User: The target is an addiction module toxin of the HicA family, or possibly one domain of it: MKVREIIRWIEADGWFLVTTRGSHRQYKHLTKRGRVTVAGAMSDEIAPGTRASILKQAGLKERDA

The starting binder is a nanobody: QVQLVESGGGVVQPGRSLRLSCAASGFTFPIIFEGWYRQAPGKQRELVASIWSDTGIINYADSVKGRFTISRDNSKNTMYLQMNSLKPEDTAVYYCAKVERGYDTVNPYWGQGTQVTVSS

The two are predicted to dock like this:
């Protein structure tokens, strides 16, 4: 999964970008606490552990289907 | 002074339709995100439908896909939520929200909400 794709996933849940420093993007949500950090170039592949961490920060579960 | 005003809520029977409106005024900077949220009694407010201003990408919660349609009329500065095939579980206060991005700030705004009740 590419960085662009995980960003689209969290945006679909309502996370919006608040700041970018280098390749590190900070996201906030209107009704969920905390922040989500997504790093890397848009075309980079995301390691499975990084993907799981981003989804956990966003309060999202990986889908089975 | 930013204002978001929802209208179009009401009491309807299951299977019926309603159209919600969100009239906006007073924004100084570009909007990056627009959305409809809902909050049922005793539950957290949840995102129902959204539009991303830069891409035009629209997203729906799984529970409303195929039944609800978000849209906007820029000539009226108004966003809409068409709600078809309404179910009792759609009963909630519905809120519009917009996120304004200034030079070094990101500012969310909420409407006051409109009640939708779906009941026999």
């Amino acid at each position: 999964m590419k960085v662009r794709e995980i960003i689209r996933w969290i945006e679909a849940d309502g996370w919006f970008l608040v700041t970018t420093r280098g390749s590190h993007r900070q996201y906030k949500h209107l009704t969920k606490r905390g922040r989500v950090t997504v790093a890397g170039a848009m075309s980079d592949e995301i390691a499975p552990g990084t993907r799981a961490s981003i989804l956990k920060q966003a309060g999202l579960k990986e889908r089975d289907a | 002074q930013v204002q978001l005003v929802e209208s179009g809520g009401g009491v309807v029977q299951p299977g019926r339709s309603l159209r919600l409106s969100c009239a906006a005024s007073g924004f100084t900077f570009p909007i990056i995100f627009e959305g409809w949220y809902r909050q049922a009694p005793g539950k957290q407010r949840e995102l129902v439908a959204s539009i991303w201003s830069d891409t035009g990408i629209i997203n729906y919660a799984d529970s409303v896909k195929g039944r609800f349609t978000i849209s906007r009329d820029n000539s009226k500065n108004t966003m809409y939520l068409q709600m078809n095939s309404l179910k009792p579980e759609d009963t909630a206060v519905y809120y519009c929200a917009k996120v304004e991005r200034g030079y070094d700030t990101v500012n969310p705004y909420w409407g006051q909400g409109t009640q939708v009740t779906v009941s026999s």

Where do they meet?

Model: The site runs from the end of a target helix, at Glu11 and Ala12, through Gly14 and Trp15 into a strand carrying Phe16, Leu17 and Val18. The nanobody's CDR loops cover this stretch, while its framework residues Tyr37, Arg45 and Trp110 meet a target loop at Leu30 and Thr31. Numbering is sequential along each chain and follows no antibody scheme. All structures and outcomes here are computed predictions, so real binding may differ.

User: What does changing the binder's phenylalanine 33 to tyrosine do?

Model: Phe33, in CDR1, rests against the target's Gly14. The variant is a poorer predicted binder than the parent, meaning the best design so far. It has no reliable modelled placement, so the added hydroxyl's role is unclear.

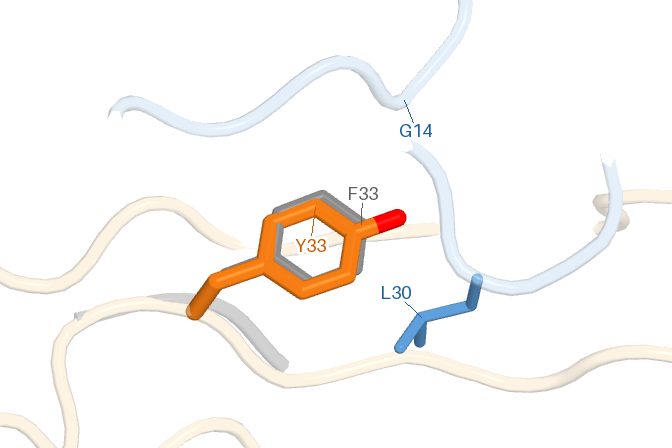
Phenylalanine 33 to tyrosine, with the old side chain gray, the new one orange, and target Gly14 and Leu30 blue. Only one of the repeated predictions is pictured each time, with dashes for its possible hydrogen bonds; the text counts only contacts that most of the models share.

User: What about valine 99 to tryptophan?

Model: Val99, in CDR3, touches the target's Phe16 and Leu30. This step gives a far poorer predicted binder, with an uncertain position on the target. A bulky indole may not fit where a small valine sits.

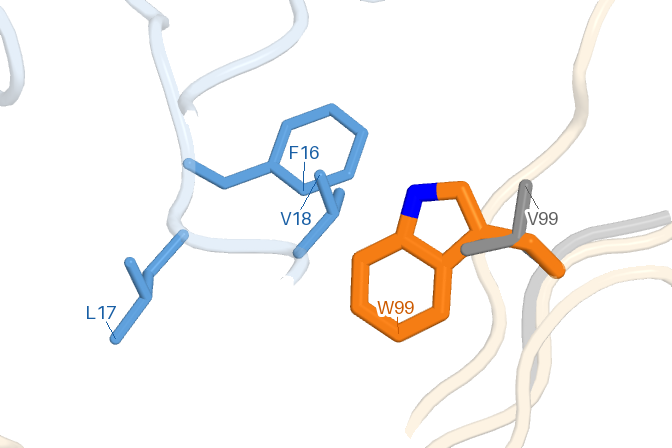
Valine 99 to tryptophan near target Phe16, Leu17 and Val18, with the old binder overlaid on the new pose.

User: And asparagine 59 to threonine?

Model: Asn59, in CDR2, lies against Ala12 of the target helix. Threonine makes a much poorer predicted binder. No dependable contacts emerge, though branching close to the backbone might be awkward here.

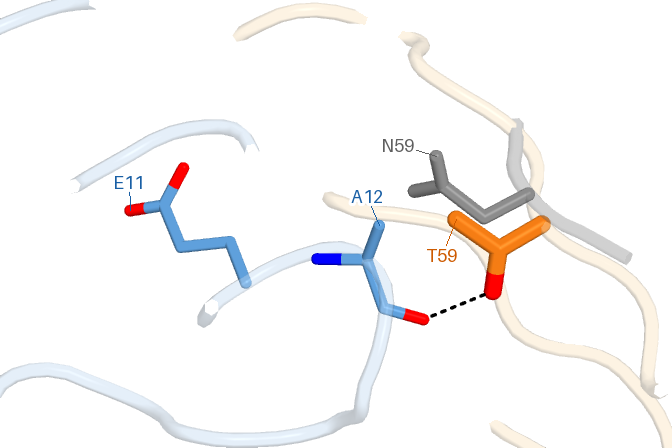
Asparagine 59 to threonine, beside target Glu11 and Ala12.

User: How about valine 99 to leucine together with proline 108 to glutamate?

Model: Both CDR3 residues contact the target's Leu30, and Val99 also meets its Phe16. The pair yields a far poorer predicted binder whose placement is unresolved. Extra bulk or a new charge could disturb this hydrophobic patch, but the step cannot separate them.

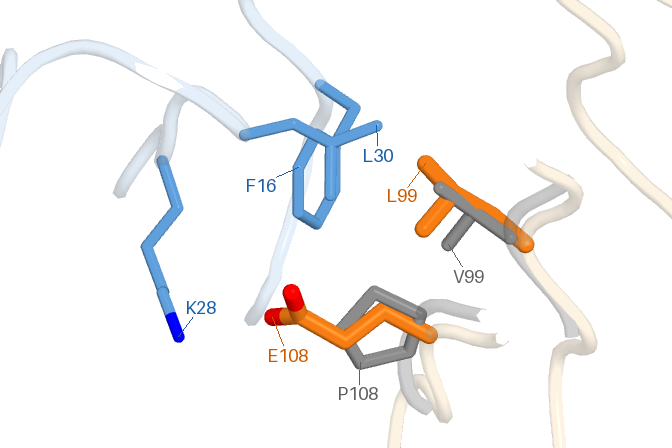
Valine 99 to leucine and proline 108 to glutamate, with target Phe16, Lys28 and Leu30.

User: What happens with isoleucine 32 to asparagine?

Model: Ile32, in CDR1, only grazes the target's Leu17. The result is a poorer predicted binder with no settled orientation. Such a faint original contact does little to explain the loss.

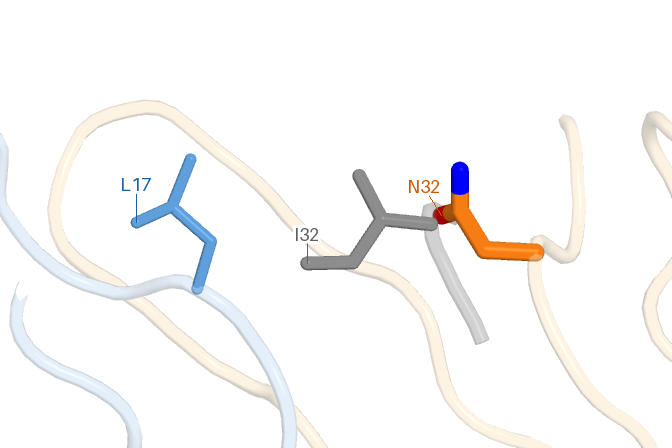
Isoleucine 32 to asparagine, near target Leu17.

User: Suppose we change phenylalanine 33 to isoleucine and proline 108 to leucine?

Model: Phe33 meets the target's Gly14, and Pro108 its Leu30. This is a much poorer predicted binder, and its contacts are uncertain. Both replacements remain hydrophobic, so shape or backbone flexibility may matter at one or both positions.

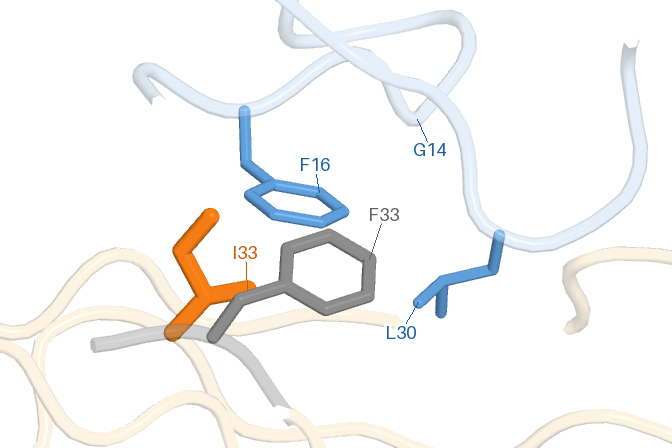
Phenylalanine 33 to isoleucine, with target Gly14, Phe16 and Leu30.

User: What does asparagine 59 to glutamate give?

Model: The parent's Asn59 touches the target's Ala12. With glutamate, the design is a far poorer predicted binder and cannot be placed reliably. Repulsion from the target's Glu11 is conceivable, but charge cannot explain the similar loss with neutral threonine.

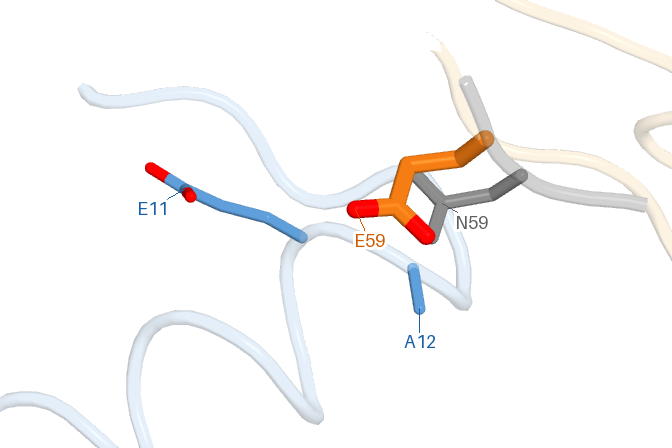
Asparagine 59 to glutamate, beside target Glu11 and Ala12.

User: And isoleucine 57 to leucine with valine 106 to isoleucine?

Model: Ile57, in CDR2, has no consistent partner, while Val106, in CDR3, sits on the target's Phe16 and Val18. A much poorer predicted binder results, without a trustworthy pose. Crowding at position 106 is possible, although either change could be responsible.

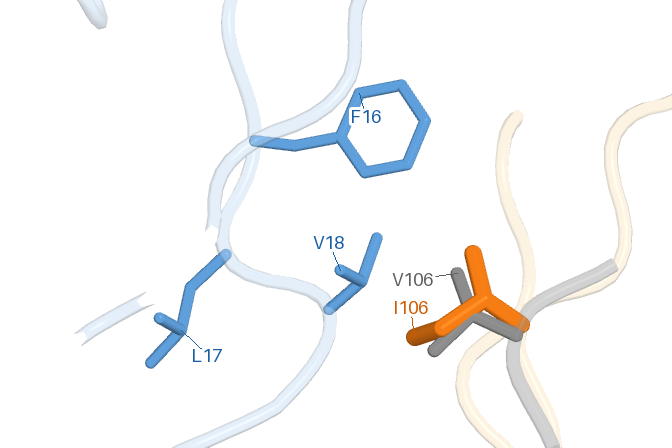
Valine 106 to isoleucine, with target Phe16, Leu17 and Val18.

User: How do asparagine 59 to aspartate and arginine 101 to leucine fare?

Model: Asn59 contacts the target's Ala12, and Arg101, in CDR3, hydrogen-bonds to the backbone of the target's Leu17. Together the changes make a poorer predicted binder of uncertain geometry. Leucine's side chain cannot donate that hydrogen bond, which may contribute.

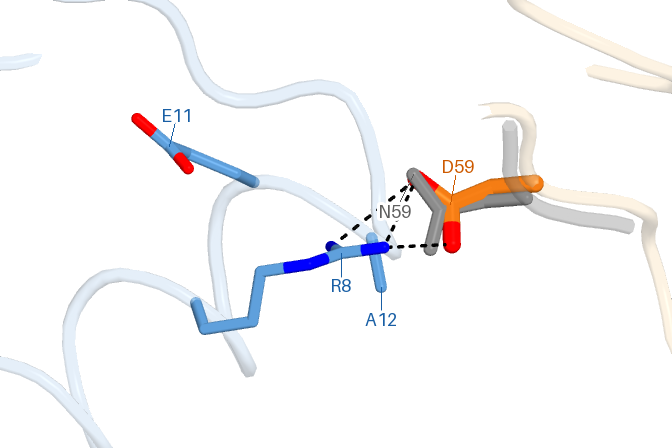
Asparagine 59 to aspartate, with target Arg8, Glu11 and Ala12.

User: What about arginine 101 to valine alone?

Model: This replaces the same hydrogen-bond partner of the target's Leu17 backbone. The design is a poorer predicted binder, and Val101 makes no lasting contact. A short, nonpolar side chain probably lacks both the reach and the chemistry to engage the strand.

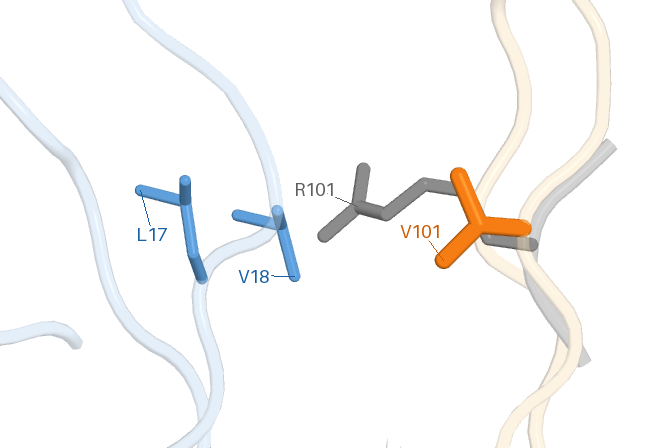
Arginine 101 to valine, near target Leu17 and Val18.

User: And valine 106 to tryptophan?

Model: Val106 lies against the target's Phe16 and Val18. Tryptophan gives a poorer predicted binder with no clear docking position. The large ring may be hard to accommodate against the strand.

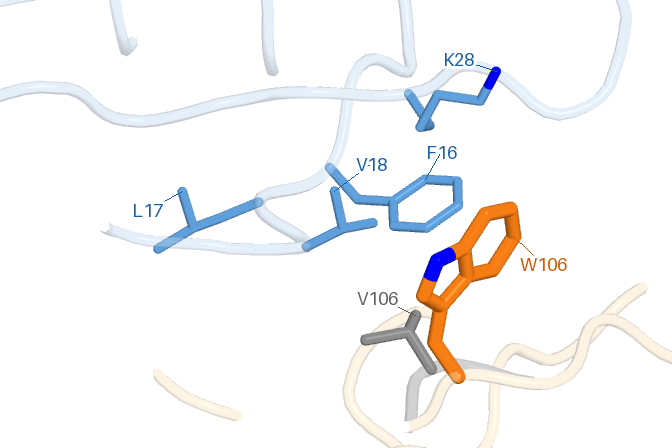
Valine 106 to tryptophan, with target Phe16, Leu17, Val18 and Lys28.

User: What comes of asparagine 59 to tyrosine?

Model: Asn59 still rests on the target's Ala12. The tyrosine variant is a poorer predicted binder, and its contacts are unresolved. Since branched, acidic and aromatic replacements all lose ground, asparagine's compact, neutral amide may suit this spot.

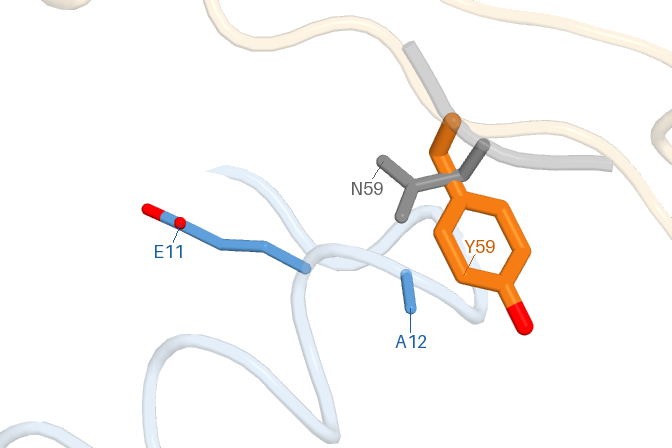
Asparagine 59 to tyrosine, beside target Glu11 and Ala12.

User: How about isoleucine 57 to arginine?

Model: Ile57 has no regular contact with the target. The change produces a better predicted binder, which becomes the parent. Arg57 lies against the target's Arg8, bringing two positive charges close. Arginines can stack their flat guanidinium groups, so the added contact may outweigh the repulsion, but the contacts do not fully explain the gain.

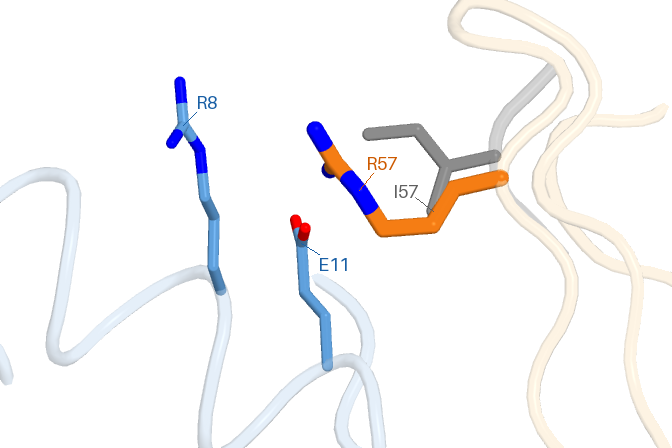
Isoleucine 57 to arginine, with target Arg8 and Glu11.

User: What about tryptophan 52 to tyrosine with isoleucine 58 to lysine?

Model: Both are in CDR2. Trp52 touches the target's Glu11, Trp15 and Phe16 and hydrogen-bonds to the Glu11 backbone, while Ile58 has no stable partner. This design is a better predicted binder, and both changes carry forward.

Tyr52 hydrogen-bonds to the target's Glu11 and Leu17 backbone, and nestles against both residues and Phe16. Lys58 finds no consistent contact. Elsewhere, the binder's Phe33 moves from target Gly14 to Phe16, and its framework Leu47 gains target Ala12 and Gly14. Binder Tyr37 loses target Thr31, and binder Asn59 loses target Ala12. The smaller ring and its hydroxyl plausibly let the interface resettle, though a contribution from lysine cannot be excluded.

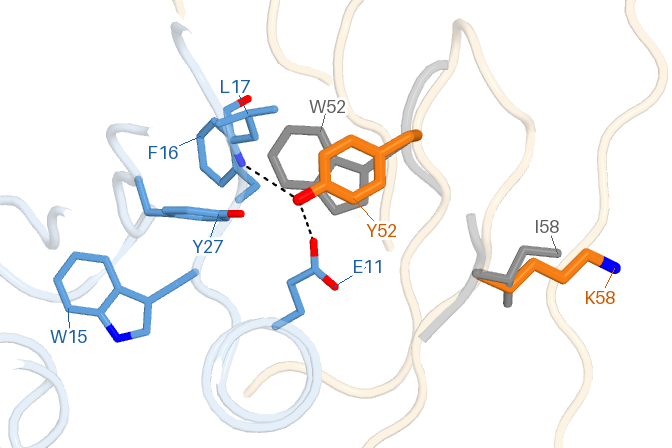
Tryptophan 52 to tyrosine and isoleucine 58 to lysine, with target Glu11, Trp15, Phe16 and Leu17, and the old binder overlaid on the new pose.

User: And isoleucine 32 to valine with tyrosine 52 to arginine?

Model: In this parent, Ile32 touches the target's Val18, and Tyr52 spans its Glu11, Phe16 and Leu17. The outcome is a far poorer predicted binder. Val32 has no persistent contact, and Arg52 forms a salt bridge with target Glu11 but leaves the strand.

The binder's Leu47 loses target Ala12 and Gly14, and its Asn59 slips from target Glu11 to Ala12. Binder Phe33 and Tyr37 gain target Leu30 and Thr31, respectively. The salt bridge apparently cannot repay what the two changes cost.

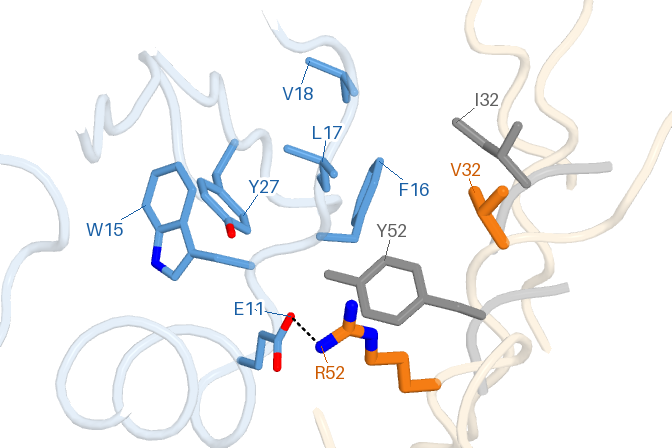
Tyrosine 52 to arginine and isoleucine 32 to valine, with target Glu11, Phe16, Leu17 and Val18.

User: What if tyrosine 52 to arginine comes with phenylalanine 33 to isoleucine?

Model: Both old rings touch the target's Phe16, and Tyr52 also bonds to its Glu11 and Leu17. This combination is a poorer predicted binder than the parent. Ile33 still meets target Phe16, as binder Ile32 now does, but Arg52 keeps only the bond to the Leu17 backbone, and binder Leu47 loses target Ala12. In neither pairing does arginine join helix to strand, which may explain part of both losses.

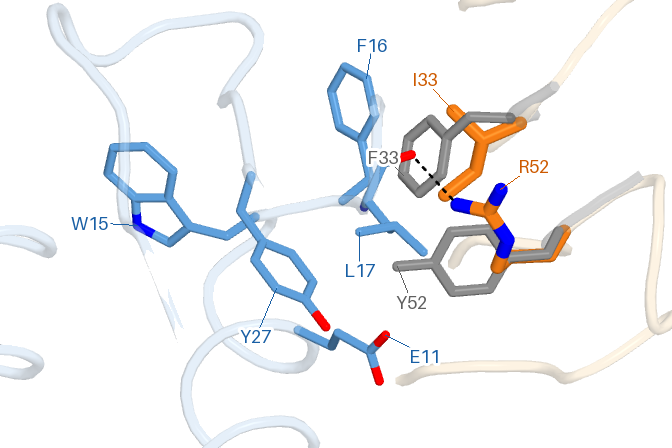
Tyrosine 52 to arginine and phenylalanine 33 to isoleucine, with target Glu11, Phe16 and Leu17.

User: What does phenylalanine 33 to tyrosine do in this parent?

Model: Phe33 now lies on the target's Phe16. Here tyrosine makes a better predicted binder, and the change is kept. Tyr33 holds the same contact, with no new hydrogen bond to explain the gain. The same change was unfavorable when this position faced target Gly14, so its value seems to depend on the surrounding interface.

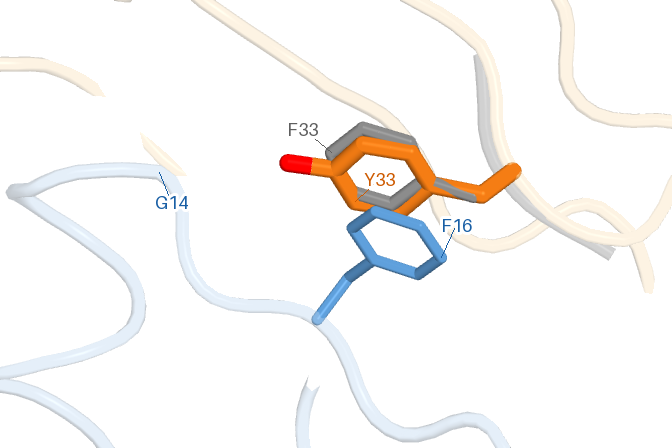
Phenylalanine 33 to tyrosine, with target Gly14 and Phe16.

User: How about proline 108 to aspartate?

Model: Pro108 rests on the target's Leu30. The variant is a comparable predicted binder, so the parent keeps proline. Asp108 still touches that leucine, although binder Val106 loses target Val18. The proline ring appears dispensable in this setting.

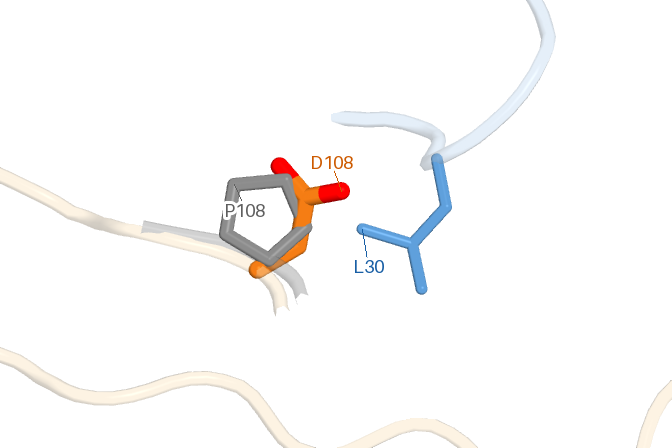
Proline 108 to aspartate, beside target Leu30.

User: And tyrosine 33 to arginine?

Model: Tyr33 sits against the target's Phe16. Arginine leaves the design a poorer predicted binder, so tyrosine stays. Arg33 reaches the same phenylalanine, but binder Arg45 loses target Thr31. A rigid ring may seat the nanobody better than a flexible, charged chain.

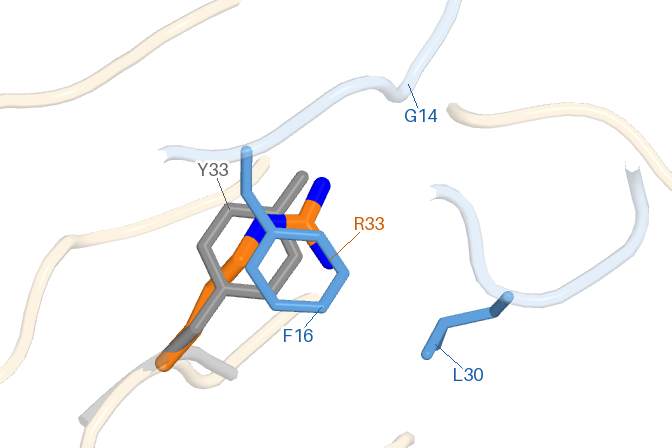
Tyrosine 33 to arginine, with target Gly14, Phe16 and Leu30.

User: Which design is best overall?

Model: The predictions favor this sequence: QVQLVESGGGVVQPGRSLRLSCAASGFTFPIIYEGWYRQAPGKQRELVASIYSDTGRKNYADSVKGRFTISRDNSKNTMYLQMNSLKPEDTAVYYCAKVERGYDTVNPYWGQGTQVTVSS

It carries phenylalanine 33 to tyrosine, tryptophan 52 to tyrosine, isoleucine 57 to arginine and isoleucine 58 to lysine. It is a far better predicted binder than the start, with moderate confidence in the modelled interface.

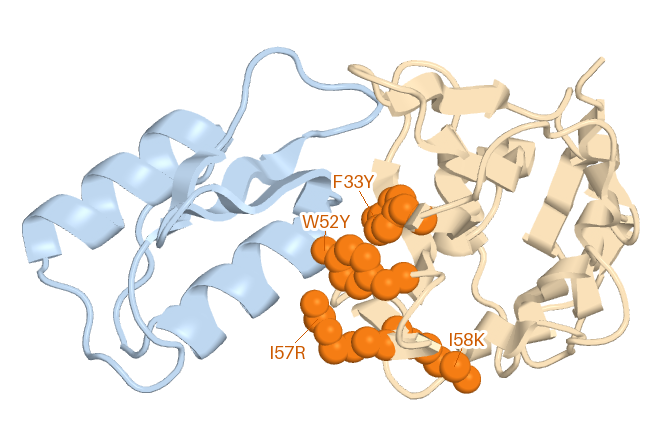
The final complex, with the target pale blue, the binder pale orange and the changed side chains as orange spheres.

User: What does this target want from a binder?

Model: The predictions favor hydrophobic cover over the target's Phe16 and Leu30, with polar links to its helix and strand. Tyrosine at binder position 52 joins target Glu11 to the Leu17 backbone, and alongside it tyrosine at 33 suits target Phe16. Long, positively charged side chains are favored at 57 and 101. In the final model, Arg57 forms a salt bridge with target Glu11 despite the nearby target Arg8, and Arg101 hydrogen-bonds to the backbone of target Val18.

They also favor keeping the binder's small valines at 99 and 106 and its asparagine at 59. Its framework completes the interface, with Leu47 on target Ala12 through Gly14, and Tyr37, Arg45 and Trp110 on the target's Leu30 and Thr31 loop, although no step tests these positions.

The changes to avoid, by these predictions, are tryptophan at 99 or 106, a short nonpolar residue at 101, asparagine at 32, and arginine at 33 or, less certainly, 52. Several of those results come only from the starting design, and position 33 shows that a preference can reverse once the interface shifts.